# Reading the interface between a minibinder and a C40 peptidase

The target is a C40 family peptidase from Mycobacteriales, possibly one domain of the full protein: MTRAAATVEPPPPPAPVQASAPPPEPTPAAGSPVGAAAVAAAKSQLGTPYVWGGAAPGGFDCSGLTSWAYRQAGLEIPRVAADQTVGRQVSYQELQPGDLVLWSGHAAMYAGDGMIIEAGSPVQMNPVRTENLGMTFRGFWRPTG

The starting design is a 73-residue minibinder: QKELTESQYLTIFAILLSYFELHKISRKEILKEKDKKKRRRKLRELYKEGREVSKTFRKYQREYKKFLKRKKQ

Here is the predicted structure of the unmutated complex.
């Protein structure tokens, strides 16, 4: 359970949150200016519909949201989720706003306070998770290094 | 476990359907790999994952059908 989630959206169903004692929260940090700008861009798109192949306001898929958000912050990252393992891989405890949370078939962005922002149906915020529908977790990645 | 909302089901399906499209793309890219040992290993891993995600998809299809029945009754 996160304290930062002021949304009415329910948590994502297939990634069981850790039902026992929650893991230690990531260290609170503002992150880099680029990462913070990417999060702000992604948050501006809350409620946007899911659209396969979408990468612009009006409709996003998972990696379309993350790549678009980073472009607004002045950094190009690959369009396809499987290729977004760029920059530096970070641990759960190191998570900062803007870090990507990546699976073999999905991409989300850490927004701080234990929450991610992702293009579900619609773009929404959910608690950070590592399990996702049987997909291989590819780690947490900081595009800025 | 807790009961899913319709919005949660739709999000699950959006993610799963996107995965299957990306699976096709990933397969095509792996087939371009010239090192055949590396290519075989990557294909094996991709197909193993695809089977697990397919099981998950079928599970949620069944659950969603049940959810729709409960919603009507």
């Amino acid at each position: 359970m996160t304290r930062a989630a002021a949304t009415v959206e329910p948590p994502p169903p297939p990634a069981p949150v850790q039902a026992s004692a929650p893991p230690p929260e990531p260290t609170p940090a503002a992150g880099s200016p680029v990462g913070a700008a990417a999060v702000a861009a992604a948050k501006s798109q809350l409620g946007t519909p899911y659209v396969w192949g979408g990468a612009a306001p009006g409709g996003f898929d998972c990696s379309g949201l993350t790549s678009w958000a980073y472009r607004q912050a002045g950094l190009e990252i690959p369009r396809v989720a499987a290729d977004q393992t760029v920059g530096r891989q970070v641990s759960y405890q190191e998570l900062q706003p803007g870090d990507l949370v990546l699976w073999s078939g999905h991409a989300a962005m850490y927004a701080g306070d234990g929450m991610i922002i992702e293009a579900g149906s619609p773009v929404q915020m959910n608690p950070v998770r590592t399990e996702n529908l049987g997909m291989t977790f590819r780690g947490f990645w900081r595009p800025t290094g | 476990q807790k009961e899913l909302t319709e919005s949660q089901y739709l999000t699950i399906f959006a993610i799963l359907l996107s995965y299957f499209e990306l699976h096709k793309i990933s397969r095509k890219e792996i087939l371009k790999e010239k090192d055949k040992k590396k290519r075989r290993r990557k294909l094996r891993e991709l197909y193993k994952e695809g089977r697990e995600v397919s099981k998950t998809f079928r599970k949620y299809q069944r659950e969603y059908k049940k959810f729709l029945k409960r919603k009507k009754q």

The site is built mostly from target loops. It offers aromatic Y50 and W52, charged D61 and R79, and nonpolar L133 and M135, along with the stretches C62–S63, V80–A82, S104–H106 and G120–Q124. Two binder helices face it.

All structures and outcomes here are computed predictions, with no affinity measurement behind them. Each mutant is made from, and compared with, the template, meaning the best design so far. Edited residues always belong to the binder.

## 1. L10N and T11H

Problem: On helix 1, L10 grazes target S121, while T11 rests on target G120 and hydrogen-bonds to Q124 and the S121 backbone. What do L10N and T11H do?

Solution: The pair is predicted to be very harmful, leaving no reliable pose. Histidine may not reproduce threonine's compact hydrogen bonding, though either edit could be responsible.

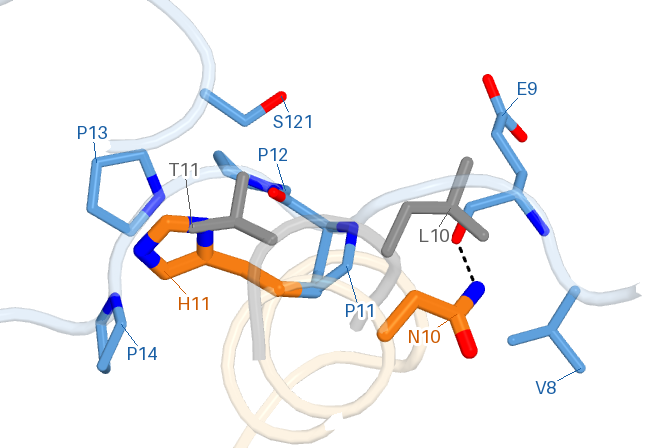
T11H and L10N near target P11–P14 and S121, with old side chains gray, new ones orange and target residues blue. Only one of the repeated predictions is pictured each time, with dashes for its possible hydrogen bonds; the text goes by what most predictions agree on, which may be fewer bonds.

## 2. L16S

Problem: L16, on helix 1, lies against target L133. How does the smaller, polar side chain of L16S fare?

Solution: It is predicted to be helpful, and this mutant becomes the template. S16 only brushes L133, but the pose shifts and binder S7 gains a hydrogen bond to the target's S121 backbone. Removing bulk may let the helix settle better.

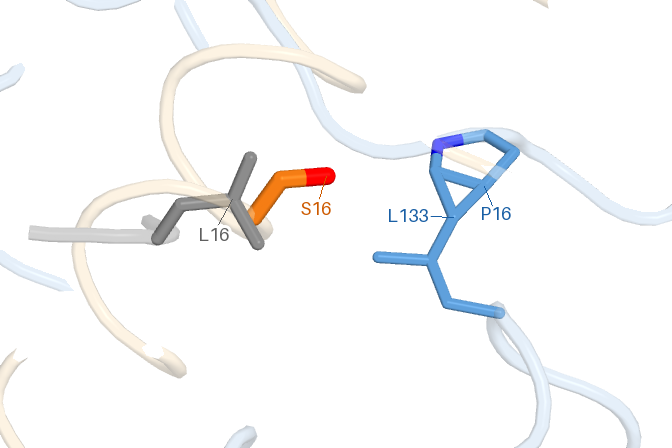
L16S beside target P16 and L133.

## 3. T11S and S18V

Problem: T11 hydrogen-bonds to target S121 and Q124. Further along helix 1, S18 hydrogen-bonds to target Y50 and touches W52. What follows from T11S with S18V?

Solution: The prediction is very harmful, with no dependable pose. Serine lacks threonine's methyl group and valine lacks serine's hydroxyl, so lost packing, lost hydrogen bonding or both could be the cause.

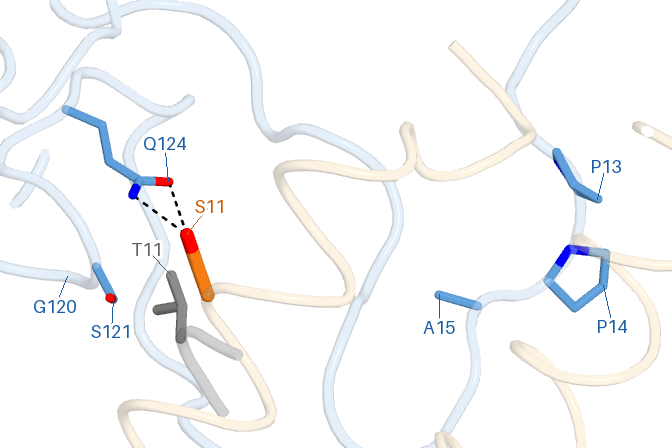
T11S with target G120, S121 and Q124.

## 4. F13D and V53Y

Problem: F13, on helix 1, has no lasting target contact, while V53, on helix 2, meets target L133 and M135. How do F13D and V53Y compare?

Solution: Together they are predicted to be very harmful, and the binder cannot be placed with confidence. Tyrosine may crowd the interface, or aspartate may destabilize helix 1.

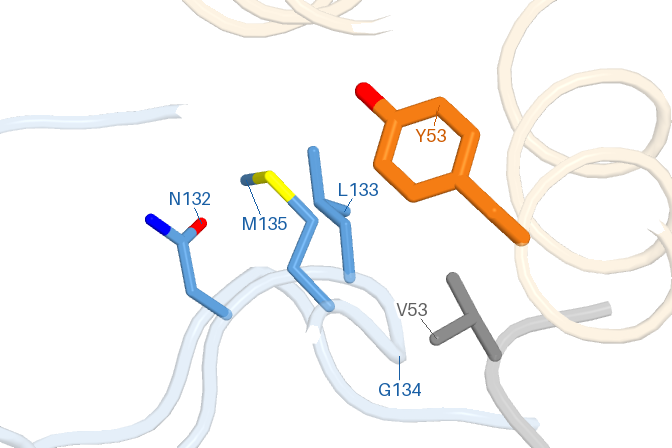
V53Y beside target N132–M135.

## 5. Q8I and T56F

Problem: Q8, on helix 1, makes no consistent contact, and T56, on helix 2, leans on target L133. What happens when Q8I and T56F make both nonpolar?

Solution: This mutant is predicted to be very harmful. No trustworthy pose shows why, although a phenyl ring may be too large for the space beside L133.

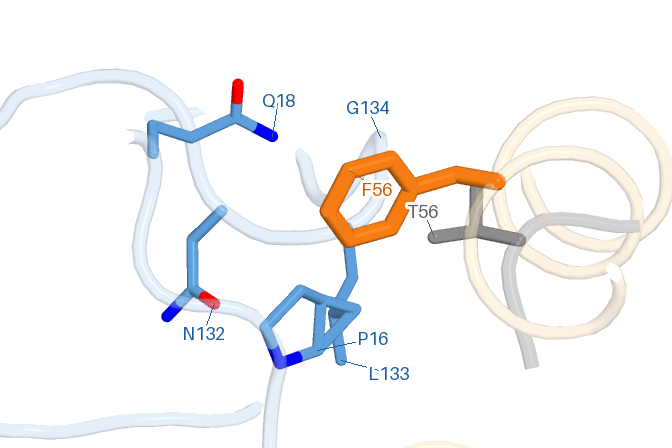
T56F laid onto the earlier design's pose, near target N132, L133 and G134.

## 6. E6R and I12E

Problem: On helix 1, E6 has no regular partner and I12 sits against target L133. What is the effect of E6R with I12E?

Solution: The combination is predicted to be very harmful and yields no convincing pose. A carboxylate would be a poor partner for leucine, but the charge reversal at position 6 may also contribute.

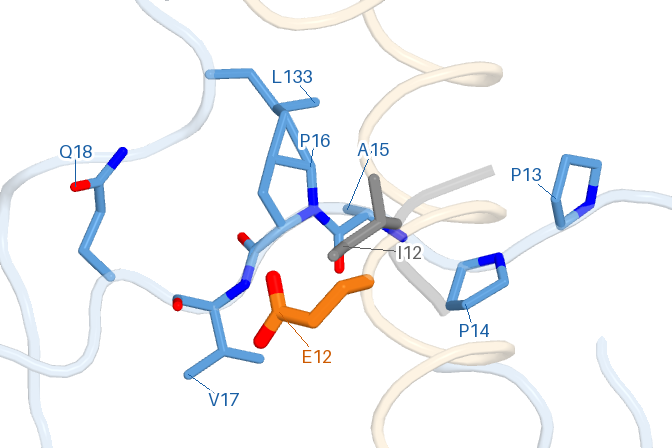
I12E laid onto the earlier design's pose, near target P13–Q18 and L133.

## 7. L17S and E21R

Problem: L17 makes no stable contact, and E21, a turn further along helix 1, lies on target W52. What do L17S and E21R bring?

Solution: They are predicted to be helpful, and both enter the template. The pose shifts, yet S17 still has no steady partner and R21 still lies on W52. These contacts do not explain the gain.

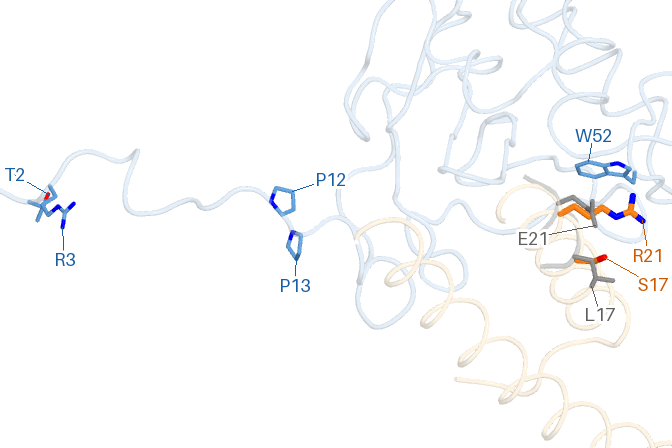
E21R and L17S with target T2, R3, P12, P13 and W52.

## 8. Y19F and L22E

Problem: On helix 1, Y19 touches target M135, and L22 touches target W52 and G105. How does the design respond to Y19F with L22E?

Solution: The edits are predicted to be helpful, and both carry forward. F19 keeps M135 and meets target G105 through packing and a backbone-to-backbone hydrogen bond. E22 nestles against target V80, A81 and G105, hydrogen-bonding to S63 and the backbones of A81 and A82. Hydroxyl and backbone NH groups suit a carboxylate, which may explain part of the gain. Binder A14 and S17 also gain contacts with target Y50.

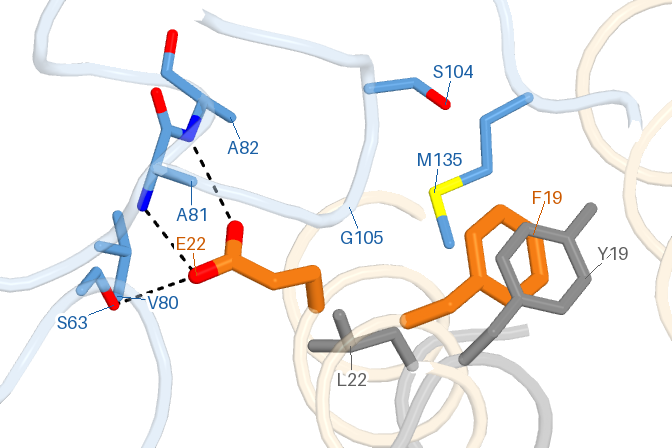
L22E and Y19F among target S63, V80–A82, G105 and M135.

## 9. R21V and E49D

Problem: R21 now touches target W52 and G53 and forms a salt bridge with D61, close to the target's like-charged R79. E49, on helix 2, hydrogen-bonds to target S104 and T136. What if R21V and E49D shorten both?

Solution: The result is predicted to be very harmful. D49 keeps the same partners, whereas V21 retains only W52, and binder S18 and E22 each lose a hydrogen bond to the target backbone. Losing arginine seems the likelier cause.

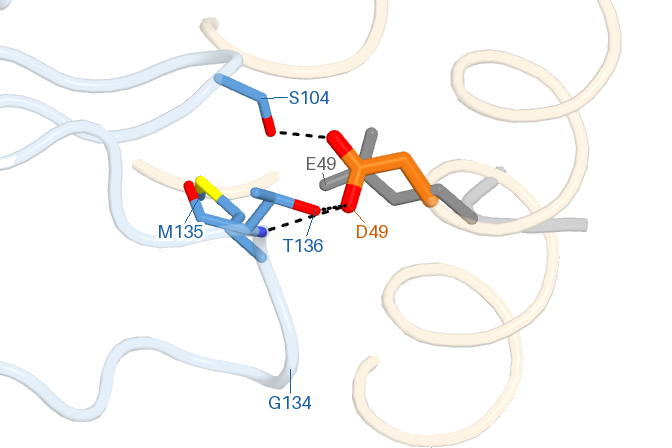
E49D with target S104 and G134–T136.

## 10. I15D

Problem: I15, on helix 1, fits against target H106 and L133. What does I15D do there?

Solution: This single edit is predicted to be very harmful. D15 keeps H106 and gains a salt bridge to target R129 and a hydrogen bond to N132, but it loses L133 and sits near the target's negative E118. The new bonds probably cannot repay the repulsion, lost packing and cost of taking a charge out of water.

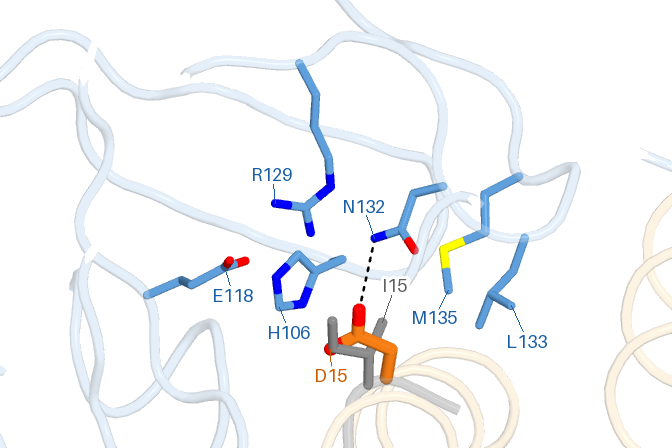
I15D among target H106, E118, R129, N132 and L133.

## 11. I12S and R21A

Problem: I12 contacts target L133, while R21 reaches target W52, G53 and D61. How do the smaller side chains of I12S and R21A perform?

Solution: Trimming both is predicted to be very harmful. S12 still meets L133 and A21 still meets W52, but the salt bridge is gone, the pose shifts and helix 1 loses some contact with target Y50 and G120. Either larger residue may help hold the helix in place.

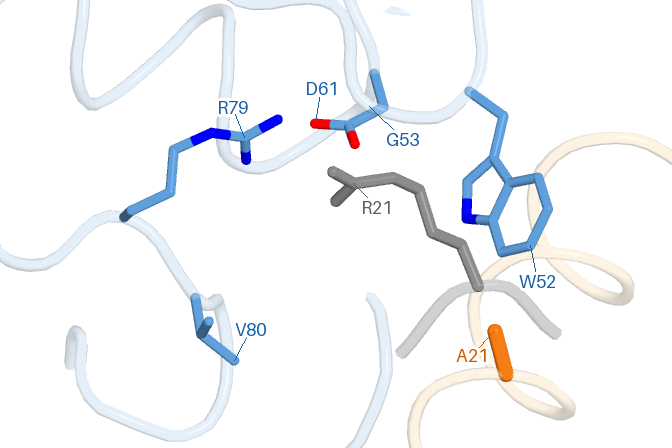
R21A with target W52, G53, D61 and R79.

## 12. R21W

Problem: R21 pairs with target D61 and lies against W52. Is the large aromatic ring of R21W helpful, harmless or harmful?

Solution: It is predicted to be harmful. W21 touches target W52 and V80 but cannot form the salt bridge, and binder A14, S17 and S18 lose contacts. A new hydrogen bond from S18 to target G105 apparently does not compensate.

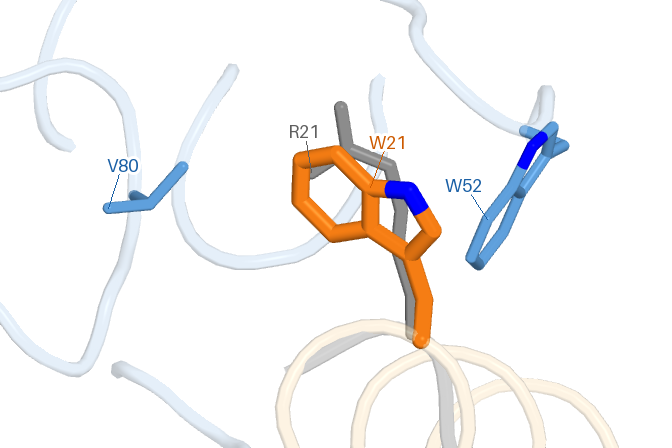
R21W near target W52 and V80, with the old binder laid onto the new pose.

## 13. R21W and S26V

Problem: R21 bridges to target D61, and S26, also on helix 1, skims target A82. What happens when S26V accompanies R21W?

Solution: This pairing is also predicted to be harmful. W21 contacts target W52, R79 and V80, while V26 hardly reaches A82. Valine seems to add little to offset the missing salt bridge.

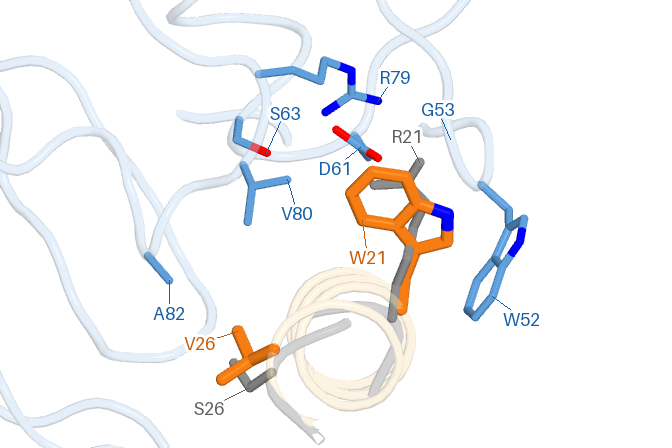
R21W and S26V with target W52, D61, R79, V80 and A82.

## 14. R21F and E22L

Problem: R21 engages target D61, and E22 hydrogen-bonds to target S63, A81 and A82. What comes of making both nonpolar with R21F and E22L?

Solution: The swap is predicted to be harmful. F21 keeps only target W52, and L22 only target G105. Binder S7 and S18 gain hydrogen bonds, but the lost polar contacts probably matter more.

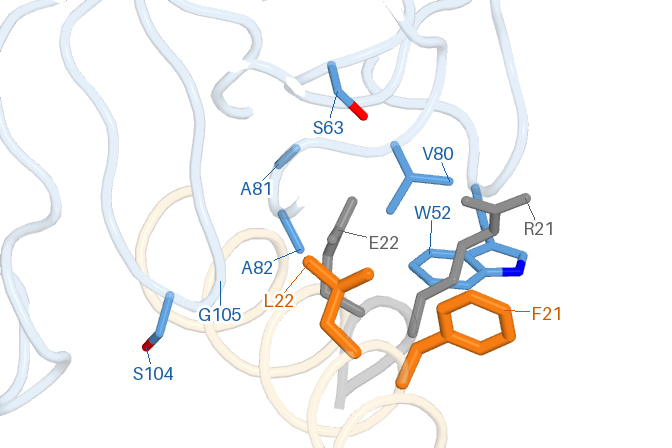
E22L and R21F near target W52, S63, V80–A82 and G105.

## 15. A14T and T56G

Problem: A14, on helix 1, lies against target Y50 and G120, with its backbone hydrogen-bonded to Y50. T56 touches target L133. How do A14T and T56G fare?

Solution: They are predicted to be very harmful. T14 keeps only its packing with Y50, binder S17 and S18 lose contacts, and G56 scarcely meets L133. Threonine may crowd a close approach, while glycine may loosen helix 2.

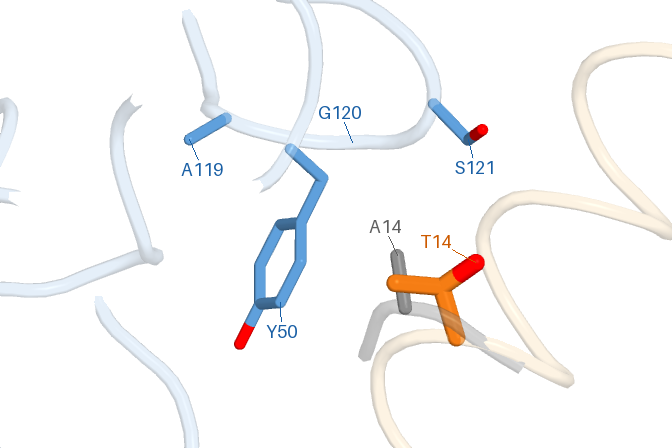
A14T with target Y50 and A119–S121.

## 16. E22V

Problem: E22 hydrogen-bonds to target S63 and the A81–A82 backbone. What does E22V do alone?

Solution: Valine is predicted to be very harmful. V22 merely grazes target S104, and binder A14 and S17 lose contacts with target Y50. This suggests that glutamate's reach and hydrogen bonds help seat the helix.

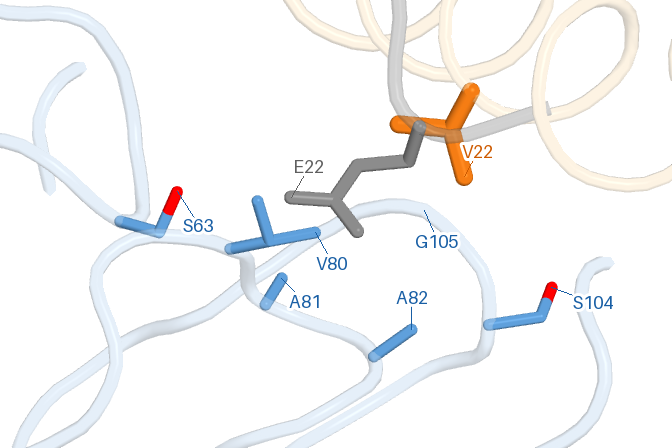
E22V with target S63, V80–A82 and S104.

## 17. S18K and V53I

Problem: S18 hydrogen-bonds to target Y50 and the C62 backbone, while V53 rests on target M135. What follows when S18K and V53I enlarge both?

Solution: The mutant is predicted to be very harmful and has no reliable pose. Lysine may not fit where serine does, though a contribution from V53I cannot be excluded.

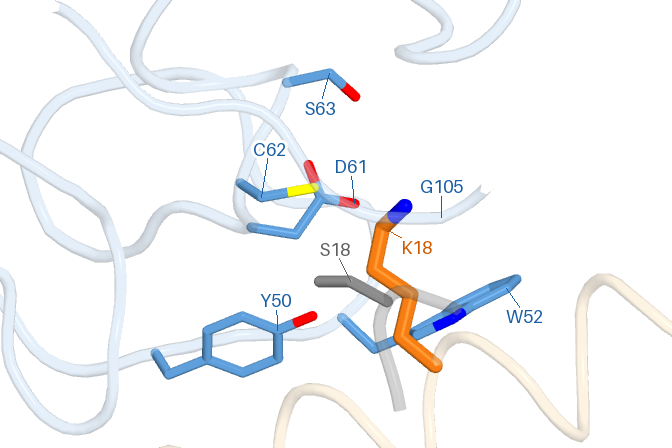
S18K among target Y50, W52, D61, C62 and S63.

## 18. E49D and E52K

Problem: On helix 2, E49 hydrogen-bonds to target S104 and T136, while E52 has no lasting contact. What do E49D and E52K do together?

Solution: They are predicted to be helpful, and both join the template. D49 preserves the hydrogen bonds, and K52 lightly touches target L133 and G134, so the contacts offer no clear reason for the gain. The result does strengthen the suspicion that R21V drives the loss in mutant 9.

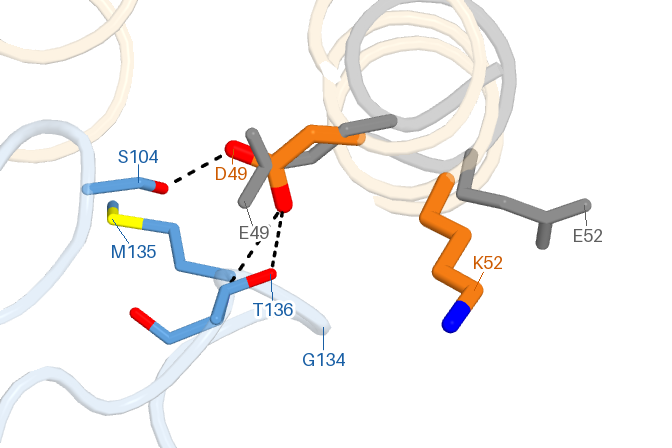
E49D and E52K beside target S104 and G134–T136.

## What this target wants

Mutant 18 is the best design overall and is predicted to be far better than the start. It carries L16S, L17S, Y19F, E21R, L22E, E49D and E52K.

Its sequence is: QKELTESQYLTIFAISSSFFREHKISRKEILKEKDKKKRRRKLRELYKDGRKVSKTFRKYQREYKKFLKRKKQ

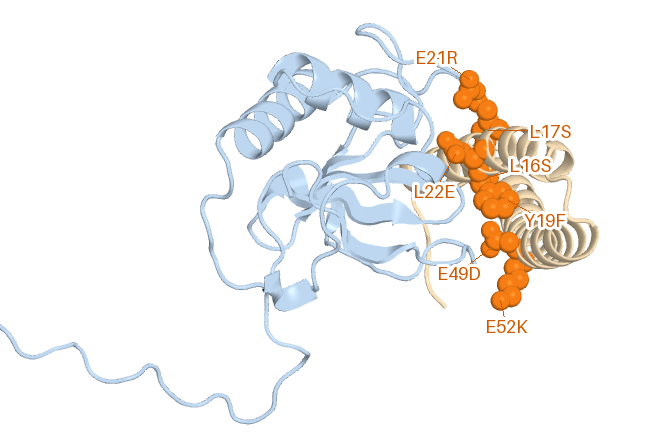
The whole final complex, with the target pale blue, the binder pale orange and side chains that differ from the start as orange spheres.

The predictions favor an interface carried mainly by helix 1. Glutamate at binder position 22 reaches target S63 and the A81–A82 backbone, arginine at 21 combines packing on target W52 with a salt bridge to D61, and nonpolar isoleucine at 15 covers target H106 and L133. Single edits support all three choices, as well as serine over leucine at 16.

The other preferences rest on paired edits and are less certain. The predictions favor compact binder residues T11, A14 and S18 against target Q124, G120 and Y50, with hydroxyls at 11 and 18 for hydrogen bonding. Binder I12, F19, V53 and T56 cover target L133 and M135, while an acidic residue at 49 bonds to target S104 and T136.

They argue against negative charge at binder position 15, and probably at 12, and against nonpolar replacements at 21 or 22. More tentatively, they discourage extra bulk at 11, 14, 18, 53 and 56.